Side-chain swaps in a nanobody against NADH-quinone oxidoreductase subunit C

The starting design is a 120-residue nanobody modelled against a largely helical surface of NADH-quinone oxidoreductase subunit C from the TACK group of archaea. All structures and outcomes here come from computer prediction, with nothing measured at the bench.

Target sequence: MGLLKVEEEVVETLKRTFPEYVVEAKVQREKRVTVVVKRERLVEIARFLRDNLQFDHIASVSGVDYPEKNEFMVVYHVWSIPKKVLVALKTSVPRDNPHLSSLISVWEGVNYFERETWEMFGIIFDGHPNLSRFLLPEDWDRGFPFRKDFKLRTKPE

Starting nanobody: QVQLQESGGGLVQAGGSLRLSCAASGSFKVITSADWDRQAPGKQRELVATIGILGTTNYADSVKGRFTISRDNAKNTVYLQMNSLKPEDTAVYYCNAHVFLEDLRTEKYWGQGTQVTVSS

Backbone model:
């Protein structure tokens, strides 16, 4: 057995530990891992990354709209500073039922990122303490501006 | 239940080599980390070597350069390769490991030990 690079070991460990729930795991490039998981184990996989693989620094949370698949993808970028490895932890939710568990219990730093993602996409993070608007105007009622089918209402003719 | 079983101990002359194995059996997802400790008669147990879930190793100063800890994840086994053995390496060697269980908890387990005796 040859010695694997640390990012390759992260991929193999995730596949071995959660085989039914890791949809895809790969080294995207040096020190950069992409992991796609089923949302039903998102919290547990995140906690494993934090507790067992030392991924304790959240860098970002974002959404991606795939209307052709009737899905959103939620992307958590999480860093292990000692390993210098960044993991893109991804999960899909149905566009018509866009729920996943909040990862605030795993990384407190997701708070504003998840709130922003909800505000812009309408993706609901169950268990988040405060999903309320802070970027858009307080009286905003025009929907979710980062969805690909978003359209500003035009004046009547 | 998870069990750790050491093997590979025995009697060896100074300057010789032994390879210890610690095989994990039972129902669990992965070994996260593992240690080899040793205890000589009348002495306190001391840490010899550690290996993390991604293969990072650390060694006691007294064994650096002579001992190598490794793991085979497919076999759920942790090894200690002991080279250039000295009489002061004589001890019972214990493996212990943290194991990530099917119910998503991590628990620590100990082996029963294997005797290593190094004659001059």
């Amino acid at each position: 057995m040859g010695l694997l690079k640390v990012e390759e070991e992260v991929v193999e460990t995730l596949k071995r530990t959660f085989p039914e729930y890791v949809v895809e795991a790969k080294v995207q490039r040096e020190k950069r891992v992409t992991v796609v998981v089923k949302r039903e184990r998102l919290v547990e996989i995140a906690r494993f990354l934090r507790d067992n693989l030392q991924f304790d620094h959240i860098a970002s949370v974002s959404g991606v709209d795939y209307p052709e698949k009737n899905e959103f993808m939620v992307v958590y970028h999480v860093w292990s500073i000692p390993k210098k490895v960044l993991v893109a932890l991804k999960t899909s939710v149905p566009r018509d039922n866009p729920h996943l568990s909040s990862l605030i219990s795993v990384w407190e730093g997701v708070n504003y990122f998840e709130r922003e993602t909800w505000e812009m996409f309408g993706i609901i993070f169950d268990g988040h303490p405060n999903l309320s608007r802070f970027l858009l105007p307080e009286d905003w009622d025009r929907g979710f501006p980062f969805r690909k089918d978003f359209k500003l209402r035009t004046k009547p003719e | 239940q998870v069990q750790l079983q050491e093997s590979g101990g025995g009697l060896v002359q100074a300057g010789g080599s032994l390879r210890l194995s610690c095989a994990a059996s039972g129902s669990f997802k992965v070994i996260t980390s593992a240690d080899w400790d040793r205890q000589a008669p009348g002495k306190q147990r001391e840490l010899v070597a550690t290996i993390g879930i991604l293969g990072t190793t650390n060694y006691a100063d007294s064994v650096k350069g002579r001992f190598t800890i490794s793991r085979d994840n497919a076999k759920n086994t942790v090894y200690l390769q002991m080279n250039s053995l000295k009489p002061e390496d004589t001890a019972v060697y214990y493996c212990n490991a943290h194991v990530f269980l099917e119910d998503l908890r991590t628990e620590k387990y100990w082996g029963q030990g294997t005797q290593v005796t190094v004659s001059s």

Residues are numbered sequentially along each chain, without an antibody numbering scheme. In the binder's first loop, CDR1, K29 and V30 meet the target around R16 and T17, and framework residue N73 also touches R16. In CDR2, I53 and L54 lie against helical residues that include the target's V10, T13 and L53. From CDR3, F100 reaches the target's F18 and F48, and L104 rests on its E44. Each candidate is compared with its parent, the best design so far.

The first candidate combines F100W and L104E. In the parent, F100 sits against target T17, F18 and F48, while L104 touches target E44. The calculation strongly disfavors the pair and gives no reliable binding pose. Tryptophan may be too bulky for the phenylalanine's site, and a glutamate could be repelled by target E44, but the two effects cannot be separated.

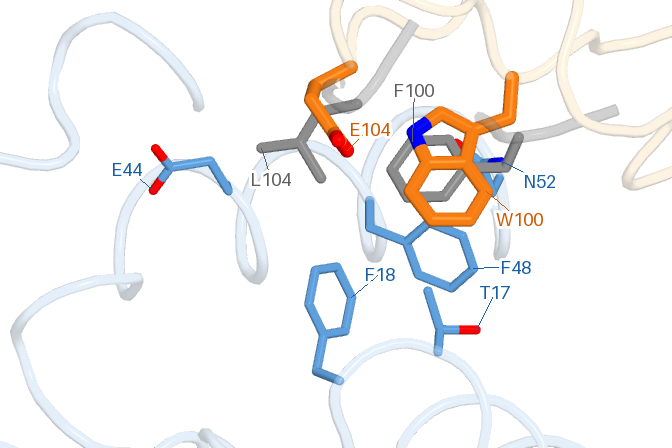
F100W and L104E beside target T17, F18, E44 and F48, with old side chains in gray, new ones in orange and target residues in blue. These views use one predicted model apiece and draw its polar contacts as dashes; the text follows the consensus of the predictions, so the two can differ.

K29Y replaces a CDR1 lysine that lies against target T17 and hydrogen bonds to its backbone. This swap is heavily disfavored, and the nanobody can no longer be placed with confidence. A rigid aromatic ring is probably a poor substitute for a flexible, positively charged chain that can bend toward a backbone oxygen.

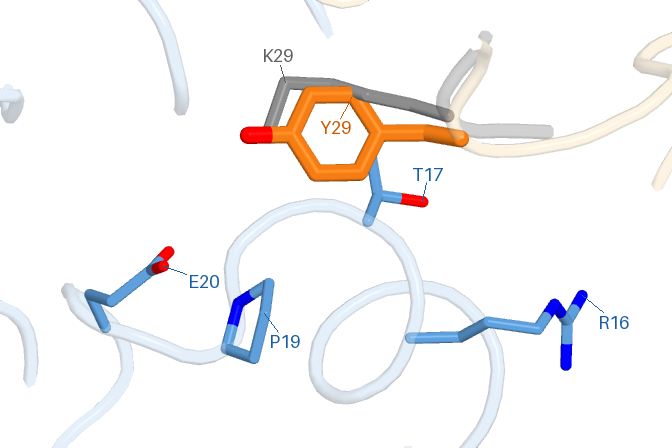
K29Y laid onto the parent's pose, near target R16, T17, P19 and E20.

Next, K29H changes the same partner of target T17, while L104N changes the leucine beside target E44. The candidate is disfavored by a wide margin, and its pose is uncertain. Histidine is shorter than lysine and mostly uncharged, and asparagine offers less nonpolar surface than leucine, so either could be responsible.

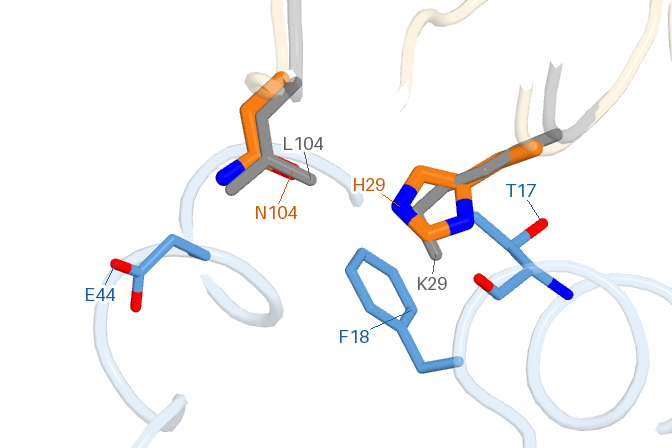
K29H and L104N with target T17, F18 and E44.

In CDR2, I53F alters an isoleucine nestled among target T13, F48 and L53. The calculation strongly disfavors it and settles on no dependable arrangement. Since phenylalanine is also hydrophobic, the likely difficulty is shape: a broad, flat ring may not fit where a compact, branched chain does.

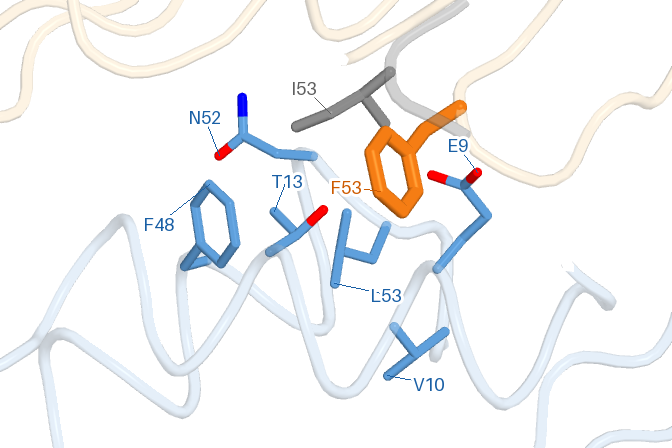
I53F among target V10, T13, F48, N52 and L53.

Another candidate pairs I53L, at that same patch, with T106N, which replaces a CDR3 threonine that only grazes target N52. It is disfavored, though less severely than the preceding candidates. No trustworthy pose emerges to explain why. Leucine has the volume of isoleucine but branches at a different carbon, which could matter, as could the change in CDR3.

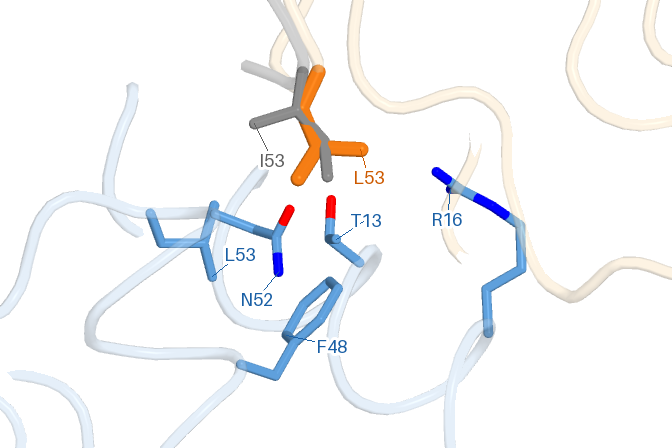
I53L with target T13, R16, F48, N52 and L53.

I53R and F100M together replace two binder residues that both lean on target F48. The result is strongly disfavored, with the binding geometry left unresolved. Arginine would bring a charge into a mostly nonpolar patch, and methionine would give up an aromatic ring. Either cost is plausible.

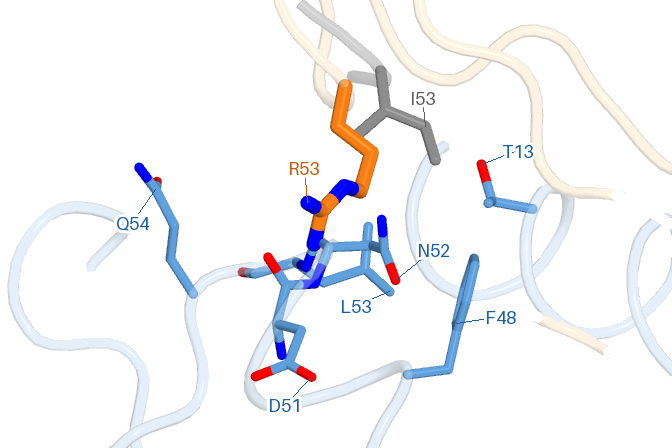
I53R laid onto the parent's pose, near target T13, F48, N52 and L53.

F100L changes only the binder's ring that contacts target T17, F18 and F48. The calculation disfavors this swap sharply and cannot position the binder reliably. Hydrophobic character alone seems insufficient here, perhaps because leucine lacks the reach and flat face needed to engage the target's phenylalanines.

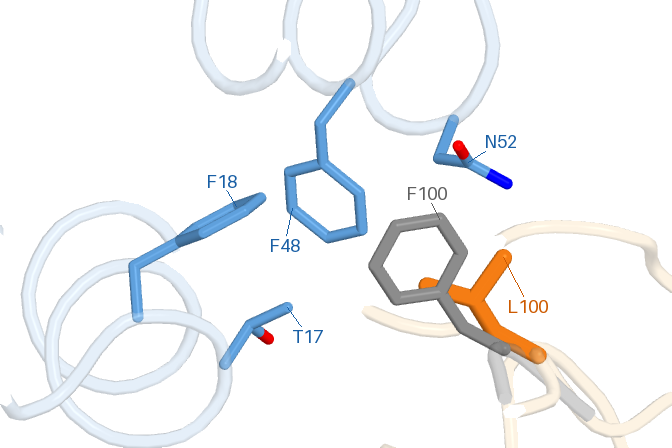
F100L beside target T17, F18, F48 and N52.

With the starting design still the parent, L104F replaces the leucine that touches target E44. This candidate is favored by the calculation. The new phenylalanine keeps that contact and extends to target F18 and R41. Its larger surface probably lets it meet the aromatic ring as well as the hydrocarbon stems of the charged residues. L104F is carried forward in the new parent.

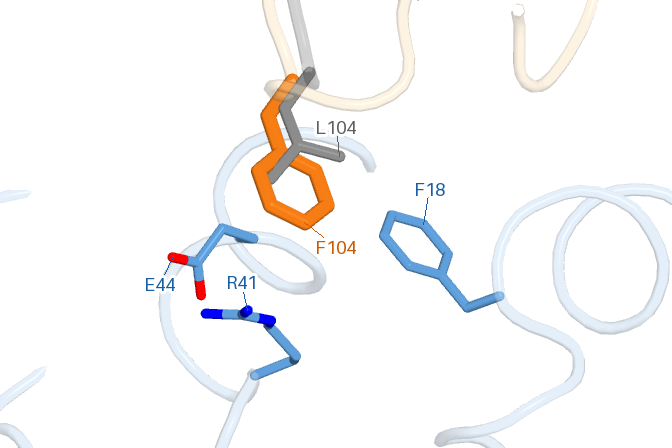
L104F with target F18, R41 and E44.

K29R is then combined with T106N, changing the lysine bonded to the backbone of target T17 and the threonine at the edge of target N52. The combination is strongly disfavored and lacks a credible pose. The old contacts offer little explanation, since arginine keeps the charge and can still donate hydrogen bonds, and the threonine hardly meets the target.

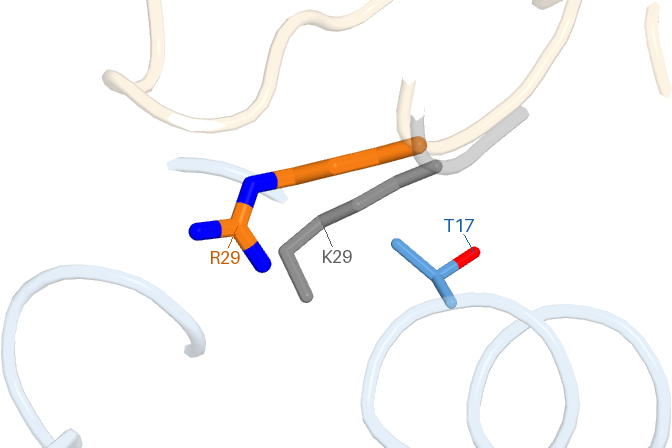
K29R laid onto the parent's pose, next to target T17.

The following candidate joins K29R with F104W. The lysine contacts target T17, and the phenylalanine lies across target F18, R41 and E44. The calculation favors this pair, and both swaps enter the parent. Binder R29 retains the hydrogen bond to the T17 backbone and gains a salt bridge with target E20, while W104 touches the same residues as the phenylalanine did. The gain could come from the salt bridge, the broader ring or both. Since arginine is acceptable here, suspicion for the previous result shifts toward T106N.

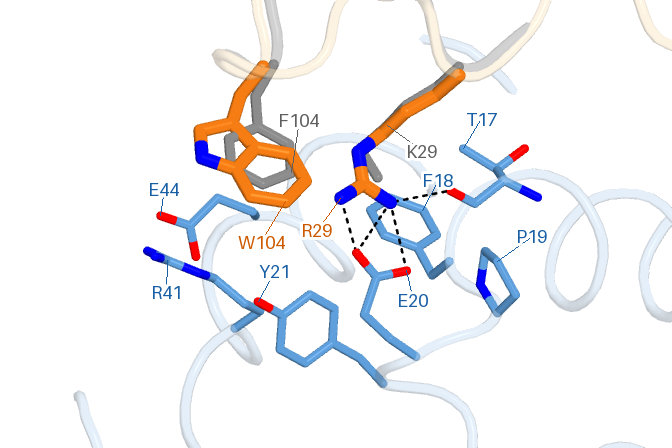
F104W and K29R with target T17, F18, E20, R41 and E44.

I53L and F100I are tried together. In this parent, I53 contacts target T13, F48, N52 and L53, and F100 remains against target T17, F18 and F48. The candidate is heavily disfavored, and no well-defined complex is predicted. Loss of the ring could be enough, judging from F100L, so the share due to I53L remains unknown.

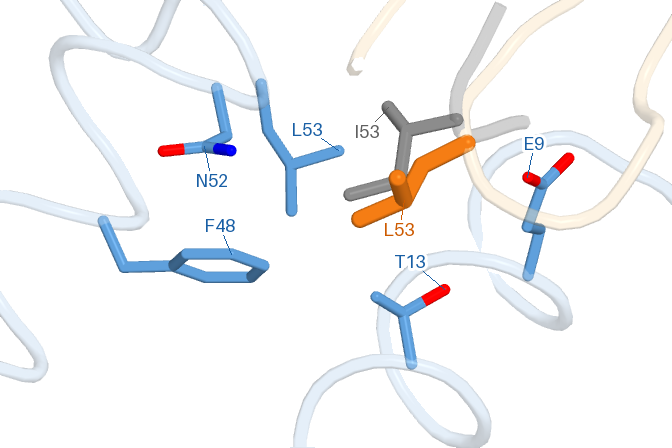
I53L among target E9, T13, F48, N52 and L53.

R29K with T106N restores lysine in place of the arginine that links target T17 and E20, and alters a threonine that now has no consistent target contact. The calculation strongly disfavors the result, leaving its placement in doubt. The salt bridge may be lost, but lysine supported a pose in earlier parents, whereas every candidate containing T106N has been disfavored. Binder T106 may help shape CDR3, although no single swap tests that idea.

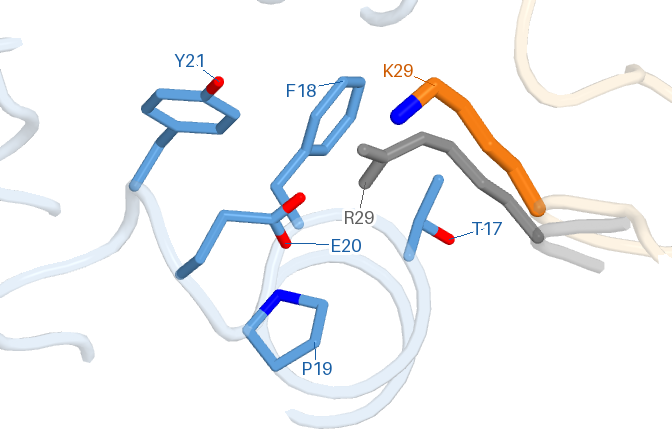
R29K laid onto the parent's pose, near target T17, F18, P19, E20 and Y21.

I53W and L54S change neighbors in CDR2. The isoleucine occupies the patch around target T13 and F48, and the leucine lies against target E9, V10, L53 and K83. This candidate is disfavored by a large margin and yields no convincing pose. Tryptophan may crowd the first site, as phenylalanine appeared to, while serine would leave much of the second uncovered.

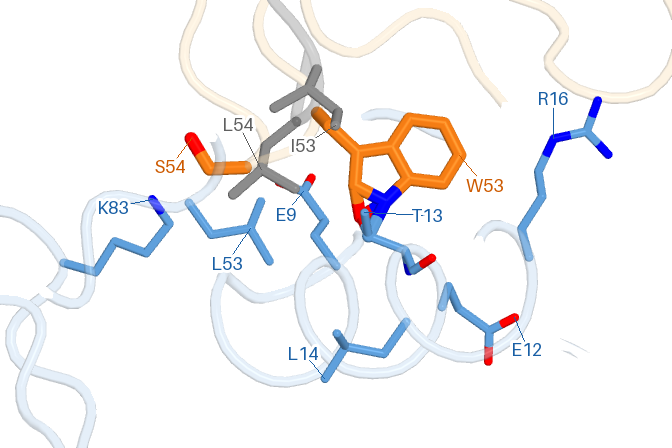
I53W and L54S with target E9, T13, R16, L53 and K83.

V30T and L101G replace a CDR1 valine, now resting on target T17 and F48, and a CDR3 leucine with no persistent target contact. The pair is favored by the calculation and is carried forward. Binder T30 preserves the valine's contacts and adds a hydrogen bond to target R16. Threonine has nearly the shape of valine, so it plausibly supplies a hydroxyl without disturbing the fit. Binder G101 still makes no steady contact, but it could change how the loop bends, and neither swap can take sole credit.

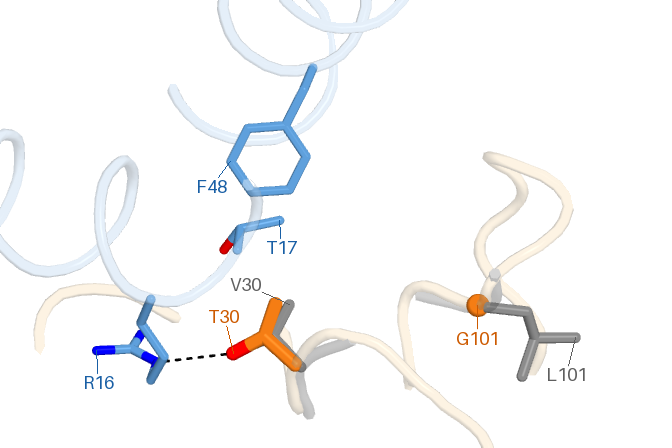
V30T and L101G, shown with target R16, T17 and F48.

F100Y and W104L alter the ring beside target T17, F18 and F48 and the ring spanning target F18, R41 and E44. The calculation strongly disfavors them and offers no secure pose. Tyrosine's hydroxyl may be hard to accommodate among the target's phenylalanines, and leucine probably gives up the reach that an aromatic residue gained at binder position 104.

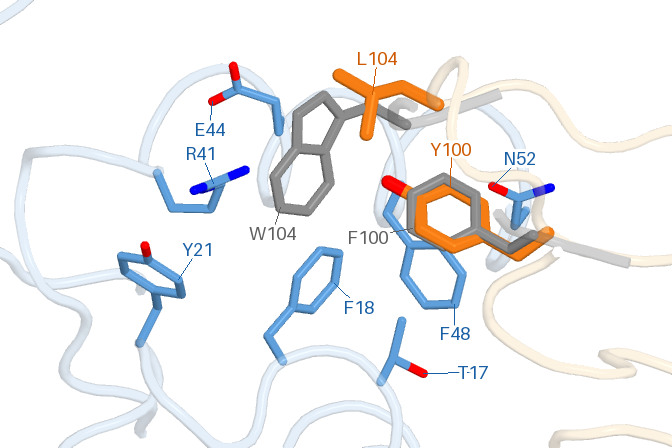
F100Y and W104L with target T17, F18, R41, E44 and F48.

The best design overall therefore carries K29R, V30T, L101G and L104W. It is strongly favored over the starting design, and its interface is predicted with confidence.

Final nanobody: QVQLQESGGGLVQAGGSLRLSCAASGSFRTITSADWDRQAPGKQRELVATIGILGTTNYADSVKGRFTISRDNAKNTVYLQMNSLKPEDTAVYYCNAHVFGEDWRTEKYWGQGTQVTVSS

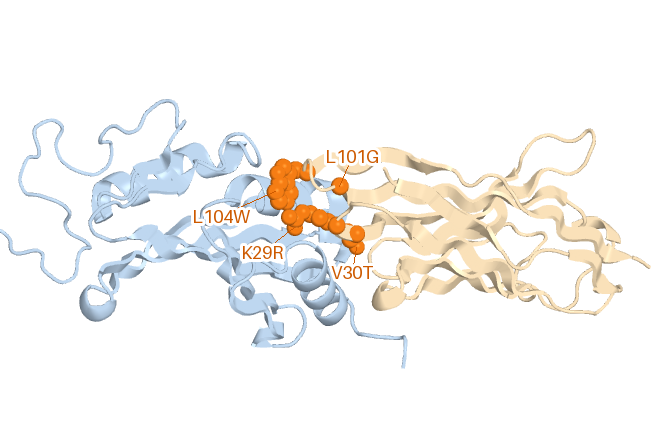
The whole final complex, with the target in pale blue, the binder in pale orange and side chains that differ from the start as orange spheres.

Against this target, the predictions favor a closely fitted hydrophobic center. Binder F100 meets target F18 and F48, while binder I53 and L54 cover the neighboring helical surface. Single swaps support phenylalanine over leucine at position 100 and isoleucine over phenylalanine at 53, and every candidate that changes either position is disfavored. The case for leucine at 54 is less direct, resting on its contacts and one paired swap.

Around that center, the predictions favor an aromatic side chain at binder position 104, spanning target F18, R41 and E44. Position 29 appears to suit a long, positively charged donor for the backbone of target T17, with arginine also reaching target E20. Threonine at binder position 30, bonded to target R16, is favored together with glycine at 101. The changes to avoid, on this computed evidence, are bulky rings at 53, loss of phenylalanine at 100 and tyrosine at 29. Small polar or acidic residues at 104 and asparagine at 106 also warrant caution, though they appear only alongside other swaps.